# Mutating a minibinder against PolC-type DNA polymerase III

The surface covered by this binder combined exposed hydrophobic side chains with arginine-rich helices and loops. It belonged to a PolC-type DNA polymerase III from Propionibacteriaceae, and the sequence used may be a single domain.

Target: MTTFTAIDFETANRERASACSIAAVTMDEEGRVIEEKAHLLHPPAGKDSFHPMNISIHGILPVEVADAPGWEDVVDEYLEMIGDGPVVAHNMAFDFSVWNALAATLGTPTLDGPRLCTYRTAQRLLGWQRGTMKLDQVFRHYFPGETFSHHRADADALACARILVAEIADAGVTLDWLVDAMALPARKAAVR

Starting binder, 63 residues: MPYFKNEKELLDYFGDSDIEALYKIYKENGGTLTEEDKAKFPEFDEDFKDYLIYEMEEIFENR

In silico complex, binder last:
């Protein structure tokens, strides 16, 4: 069974490692949800202040994460859920930067498998224009008349997963083809 | 992910002179950055620079 896992982070402030929410959805090429997982997170020490801009977007308050696990407590559950499959996000550059910053700050495992970006697929494979590819814009295109609780990690991860399936169908390709053709470049190792 | 209506909101949010310089180059190029331009900011990883370009593109198209 060919599956992928869509992820979404929310952050507390401008620091890339300030993750305060994570969600993931594993889905097959036909759009069937295989597994869903979500956690509020207590951001790492020194990166746990909450910026008003971030609160206004996702609605998560400091009190809600005061007793939440840290990323180091749950990352292995997400890695198990992902397995060998590709990981997807809408604007994967953001979510991968968060993952990398968490790994650097906490010493947690890196994300080493193939990565896809529903924004880049829309732009580079399907020819969408700049300014038309935000998550809610792409979602509304493929699922007119539907809504989702945008800026909640769980809703955004599910929306991203559904969008990937729609983009694959729109382009007339398979998930395996997309991984081979459009997986993002491997993370550059730190060079001494 | 934060949401920026305009350049001022983005720059105020980050409060970072290197991000301001990167955005200036983006505007001077008419809404793009080359690999050479991105290489001028080695303190930012490539994924973070790609994220910043996404935010600048969204603002640029709505200007």
């Amino acid at each position: 069974m060919t599956t992928f896992t869509a992820i979404d982070f929310e952050t507390a402030n401008r620091e890339r490692a300030s993750a305060c929410s994570i969600a993931a959805v594993t889905m097959d090429e036909e759009g069937r949800v295989i597994e869903e997982k979500a956690h509020l997170l207590h951001p790492p020490a020194g990166k746990d202040s909450f910026h008003p801009m971030n609160i206004s977007i996702h609605g998560i308050l400091p009190v809600e994460v005061a007793d939440a696990p840290g990323w180091e407590d749950v990352v292995d559950e997400y890695l198990e859920m992902i397995g060998d499959g590709p990981v997807v996000a809408h604007n994967m550059a953001f979510d991968f930067s968060v993952w990398n910053a968490l790994a650097a700050t906490l010493g947690t495992p890196t994300l080493d498998g193939p990565r896809l970006c529903t924004y880049r697929t829309a732009q580079r494979l399907l020819g969408w224009q700049r300014g038309t590819m935000k998550l809610d814009q792409v979602f509304r295109h493929y699922f007119p008349g539907e809504t989702f609780s945008h800026h909640r990690a769980d809703a955004d991860a599910l929306a991203c997963a559904r969008i990937l399936v729609a983009e694959i169908a729109d382009a007339g390709v398979t998930l395996d083809w997309l991984v081979d053709a459009m997986a993002l470049p491997a993370r550059k190792a730190a060079v001494r | 992910m934060p949401y920026f209506k305009n350049e001022k909101e983005l720059l105020d949010y980050f409060g970072d002179s290197d991000i301001e310089a990167l955005y200036k180059i983006y505007k001077e190029n008419g809404g793009t950055l080359t690999e050479e331009d991105k290489a001028k900011f080695p303190e930012f990883d490539e994924d973070f620079k790609d994220y910043l370009i996404y935010e600048m593109e969204e603002i640029f198209e709505n200007r």

Every structure and binding effect described here was computed, and none was measured. Each mutant was built on and compared with the best design so far, called the parent.

## 1. E9Q/E61P

Binder E9, in helix 1, only grazed target M53, while E61, in helix 4, rested against target R130. Predicted binding after E9Q/E61P remained comparable, and the parent was kept.

Q9 packed on M53, and P61 had no lasting contact. Elsewhere, binder Y26 hydrogen-bonded to target R130 and binder E57 paired with target R120. These gains may have offset the lost packing.

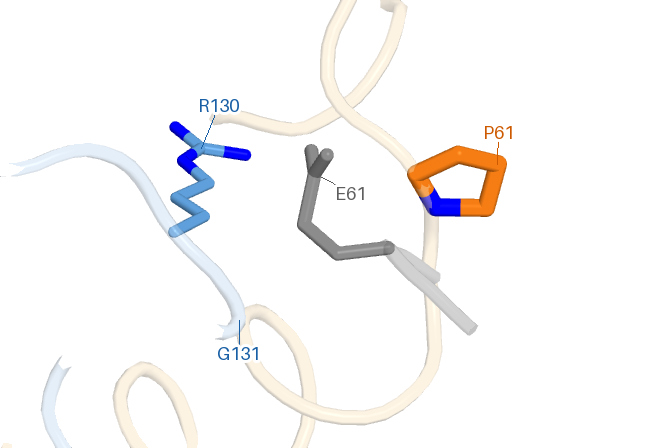
E61P beside target R130 and G131, with the old side chain in gray, the new one in orange and target residues in blue. In every panel, a dashed line is a polar contact in that particular model; the text counts only contacts that most of the models share.

## 2. D45Y

Binder D45, in the loop before helix 4, formed a salt bridge with target R16. With D45Y, predicted affinity declined steeply from the parent's.

The mutant could not be placed confidently on the target. Tyrosine removed the charge and added bulk, so a small acid probably suited this spot better.

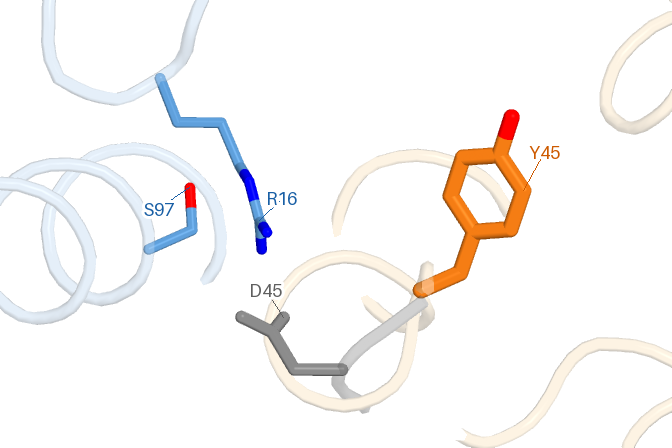
D45Y with target R16 and S97.

## 3. Y51D

Binder Y51, in helix 4, lay against target A93 and F94. For Y51D, the modelled strength of binding shrank.

D51 still touched both, and added a salt bridge to target R16 and a hydrogen bond to target N91. Binder M1 and D47 lost their links to target E10 and R115, respectively. The new polar contacts apparently could not replace an aromatic ring on a hydrophobic patch, where a charge is costly to bury.

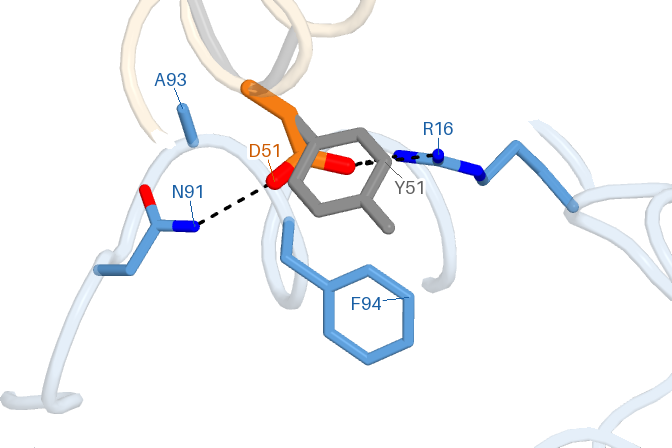
Y51D with target R16, N91, A93 and F94.

## 4. D47W

Binder D47, early in helix 4, sat against target A93, F96 and S97 and formed a salt bridge with target R115. In the computational screen, D47W was predicted to weaken binding greatly.

W47 packed on target F96, S97 and N100 but gave up A93 and the salt bridge. Farther along the helix, binder E58 left target K134. Besides lacking the charge, the indole may have been too large to let the helix settle.

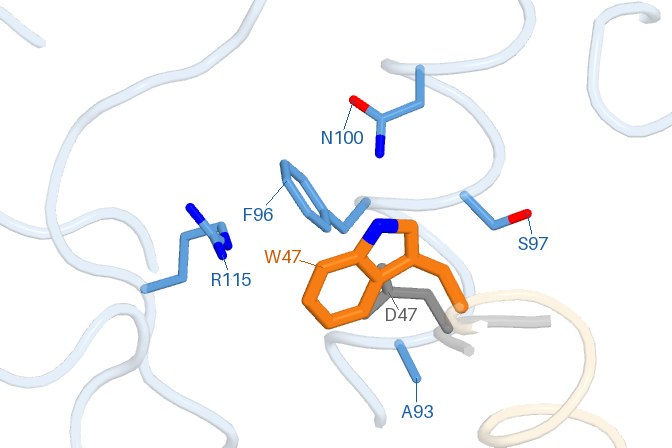
D47W with target A93, F96, S97, N100 and R115.

## 5. E57D

Binder E57, in helix 4, leaned on target R130. When it was shortened to aspartate, predicted binding stayed put, and the parent was retained.

D57 kept that packing and added a salt bridge to R130. Either acid seemed adequate here, perhaps because an exposed ion pair gains little over contact with water.

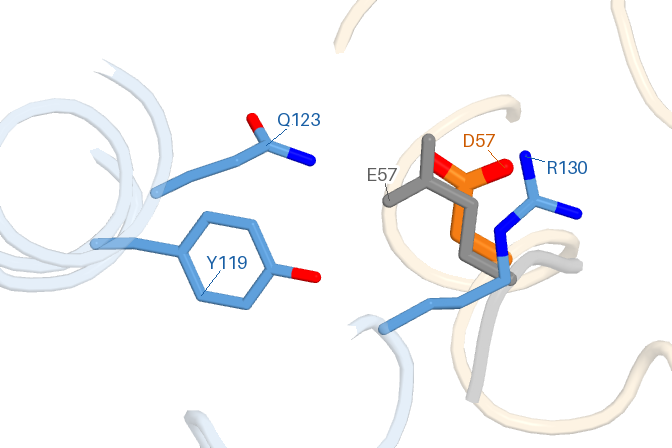
E57D with target Y119, Q123 and R130.

## 6. K5E

Binder K5, in the N-terminal loop, had no persistent contact with the target. K5E against the parent was a tie in predicted binding, and was not carried forward.

E5 made no lasting contact either. Added negative charge evidently offered little away from the interface, even against so basic a site.

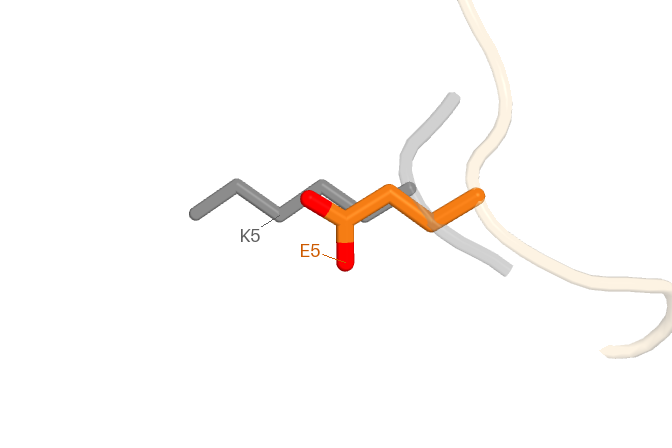
K5E, with no target residue near enough to draw.

## 7. Y3D/F48N

Binder Y3, in the N-terminal loop, packed on target I57 and K134, and binder F48, in helix 4, on target R16. Predicted binding after Y3D/F48N deteriorated sharply.

No reliable complex emerged. Replacing both rings with small polar groups probably stripped away packing surface, but the damage could not be assigned to either mutation.

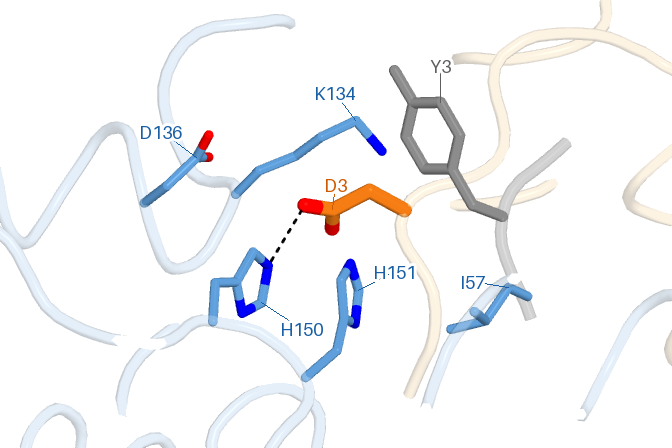
Y3D with target I57, K134, D136, H150 and H151.

## 8. M1S/E58D

Binder M1 packed on target F94 and hydrogen-bonded through its backbone to target E10. Binder E58, in helix 4, hydrogen-bonded to target Y119 and lay against target K134. Computed affinity for M1S/E58D showed no real departure from the parent, which stayed in place.

S1 merely brushed target H150 and H151, while D58 formed a salt bridge with K134. Either the M1 contacts were dispensable or the new pairing compensated. Binder D47 also lost its bridge to target R115, suggesting that this loss alone did not explain the Y51D and D47W results.

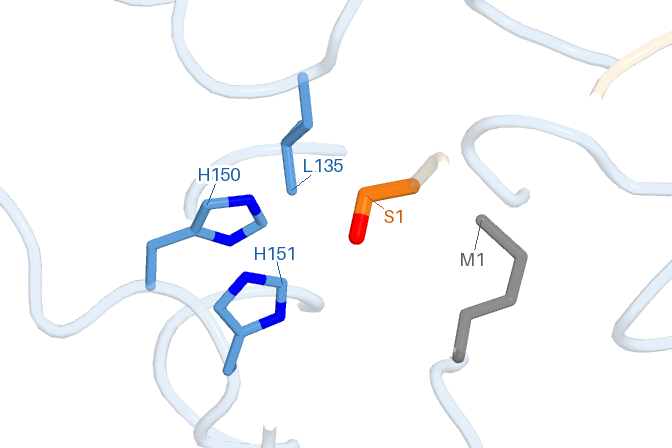
M1S with target L135, H150 and H151, the old binder laid onto the new pose.

## 9. Y54I

Binder Y54, midway along helix 4, packed on target N91 and Y119. For Y54I, the predicted strength of binding grew, and this mutant became the parent.

I54 kept both contacts and also reached target R120. Binder E57 gained a salt bridge to R120, and binder E58 came to rest on target G131. A compact hydrophobic side chain plausibly let the helix seat more closely than the ring had.

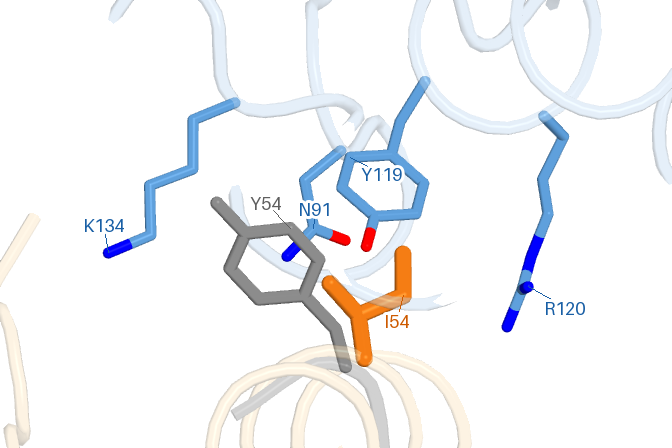
Y54I with target N91, Y119, R120 and K134.

## 10. Y13D/I54D

Binder Y13, in helix 1, packed on target R14, H51, M53 and N54, with hydrogen bonds to N54 and to the backbone of target N13 and R14. Binder I54 touched target N91, Y119 and R120. Y13D/I54D was predicted to weaken binding severely.

The model found no convincing pose. Aspartate probably could reproduce neither the tyrosine's reach nor the isoleucine's nonpolar packing, although their separate costs remained unknown.

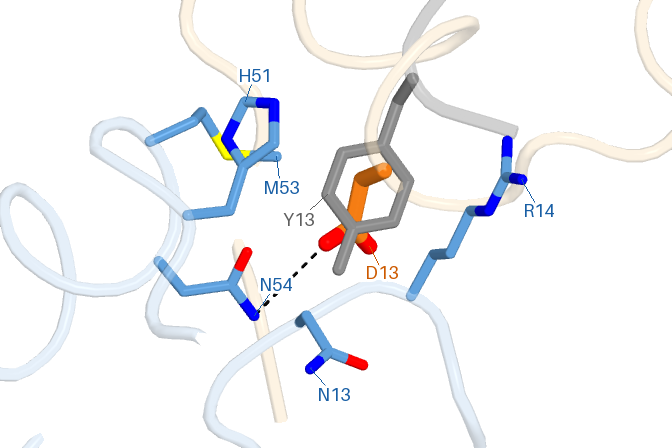
Y13D with target N13, R14, H51, M53 and N54.

## 11. Y26Q/D47I

Binder Y26, in helix 2, made only glancing contact with target R130, and binder D47 lay against target A93, F96 and S97. With Y26Q/D47I, predicted binding went far down.

The binder's position became uncertain. Together with D47W, this suggested that position 47 favored a small polar residue over a larger hydrophobic one, but Y26Q could also have contributed.

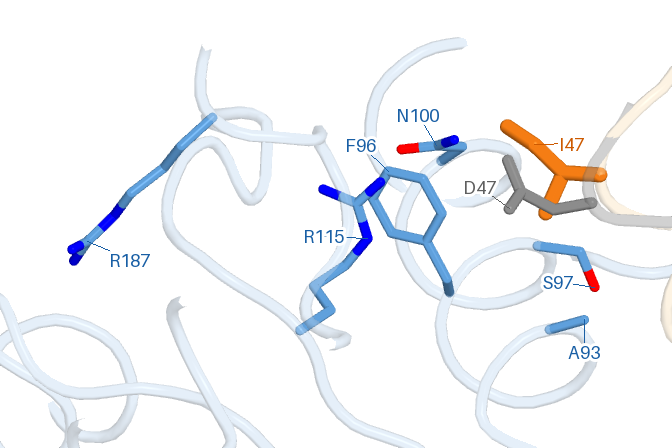
D47I with target A93, F96, S97, N100, R115 and R187.

## 12. E43M/I54W

Binder E43, in a loop, rested on target R192, while binder I54 sat against target N91, Y119 and R120. Between E43M/I54W and the parent, the predicted advantage lay heavily with the parent.

M43 had no regular target partner. W54 packed on N91 and Y119 and hydrogen-bonded to Y119, but lost R120. Binder E46 and D50 parted from target R187, and binder E58 from target G131. A bulky ring may have propped the helix away, consistent with the Y54I result, though the effect of E43M was not separated.

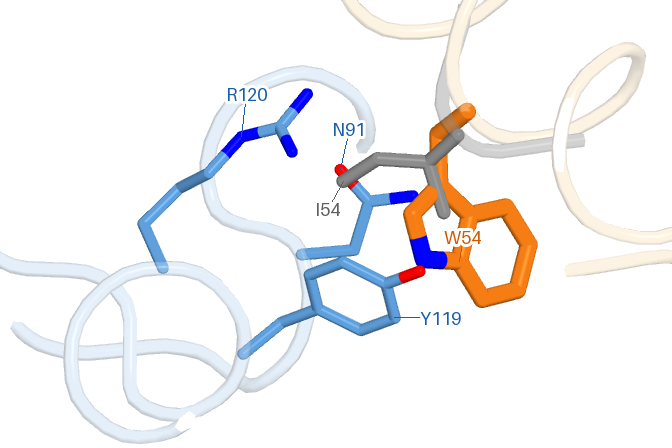
I54W with target N91, Y119 and R120.

## 13. E43Q/D50V

Binder E43 touched target R192, and binder D50, in helix 4, formed a salt bridge with target R187 in this parent. Modelled binding after E43Q/D50V deteriorated.

Q43 lost the contact, V50 packed on target A93, and binder Y3 slipped off target K134. Removing both acids from beside arginines probably cost more than the valine's packing returned.

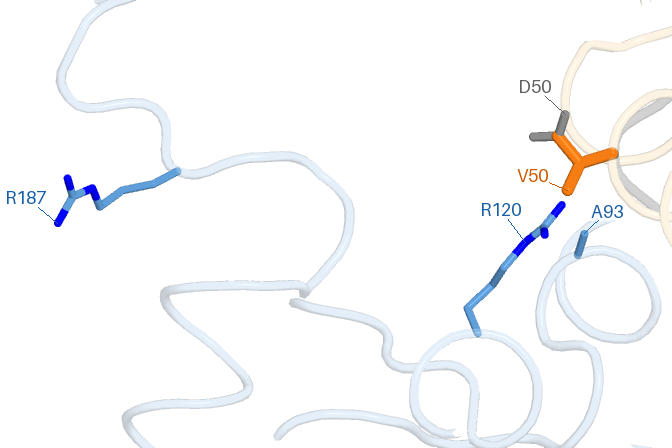
D50V with target A93, R120 and R187.

## 14. D50E/F60Y

Binder D50 paired with target R187, whereas binder F60, also in helix 4, had no sustained target contact. Predicted affinity for D50E/F60Y improved over the parent, and both mutations were carried forward.

E50 packed on target A93 and formed a salt bridge with target R120, while Y60 stayed off the interface. Glutamate's extra methylene may have allowed packing and charge pairing together, where valine had offered only packing. An indirect contribution from F60Y could not be excluded.

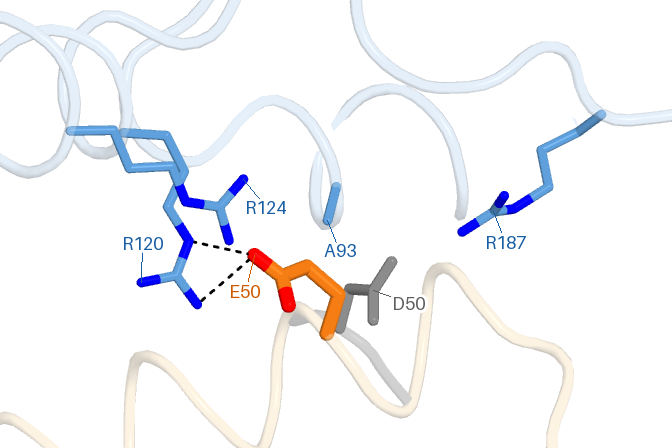
D50E with target A93, R120, R124 and R187.

## 15. E61S

In the new parent, binder E61 packed on target R130 and G131 and formed a salt bridge with R130. For E61S, the computed strength of binding fell.

S61 scarcely reached either residue, probably lacking both the length and the charge. E9Q/E61P had been tolerated, but in that earlier parent E61 had no salt bridge to lose.

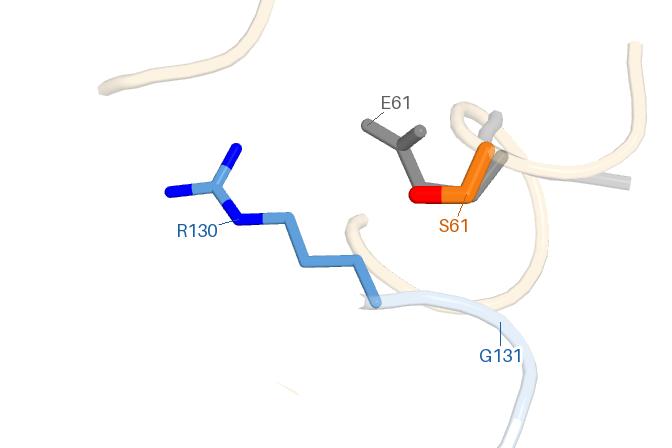
E61S with target R130 and G131.

## 16. M1Q/L11A

Binder M1 packed on target N91 and F94 and kept its backbone hydrogen bond to target E10. Binder L11, in helix 1, had no stable target contact. M1Q/L11A was predicted to weaken binding substantially.

Q1 only skimmed target H151. Binder E9 left target M53, and binder Y13 lost its hydrogen bonds to the backbone of target N13 and R14. Since M1S/E58D had been tolerated, L11A may have been responsible, perhaps by loosening the support for helix 1, but neither mutation was tested alone.

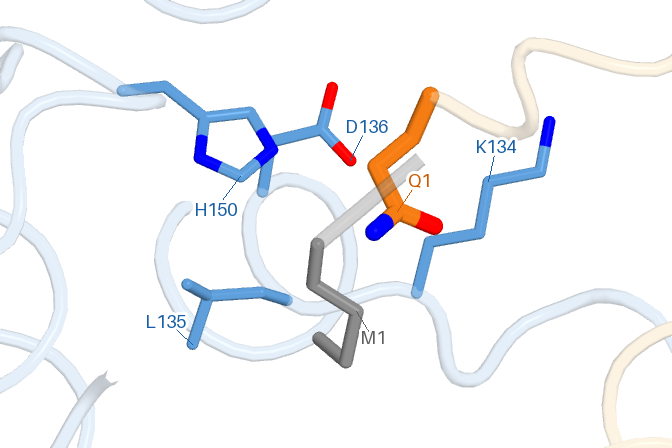
M1Q with target K134, L135, D136 and H150, the old binder laid onto the new pose.

## What the predictions favored

The best design was D50E/Y54I/F60Y, with a confidently modelled interface and predicted binding far better than the starting binder's.

Final binder: MPYFKNEKELLDYFGDSDIEALYKIYKENGGTLTEEDKAKFPEFDEDFKEYLIIEMEEIYENR

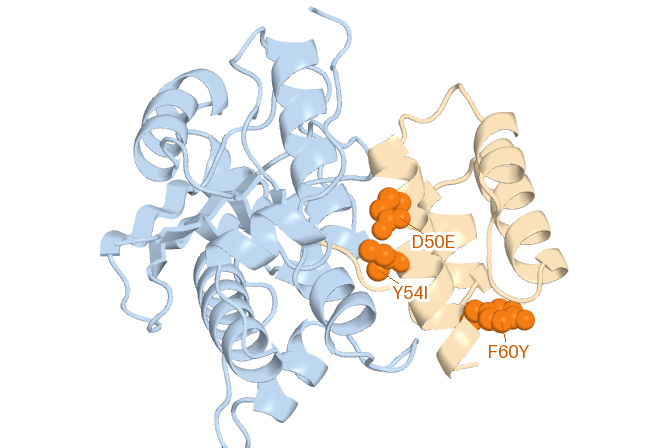
The final complex, with the target in pale blue, the binder in pale orange and side chains that differ from the start as orange spheres.

Binder helix 4 carried much of the interface. The predictions favored an aromatic ring at binder position 51 over target A93 and F94, and a compact hydrophobic residue at binder position 54 against target N91, Y119 and R120. Around these they favored acids facing the target's arginines: binder D45 at R16, a small D47 at R115 and R187, E50 at R120, and E61 at R130. Either acid served at binder position 57 in the starting background.

Binder Y13 supplied packing and hydrogen bonds around target R14 and N54. It appeared worth preserving, along with binder Y3, F48 and L11, although each was changed only in a double mutant.

The predictions argued against bulky residues at binder positions 45, 47 and 54, against trading interface rings for small polar groups, and against removing acids from beside arginines. Added negative charge helped neither away from the interface nor on the hydrophobic patch.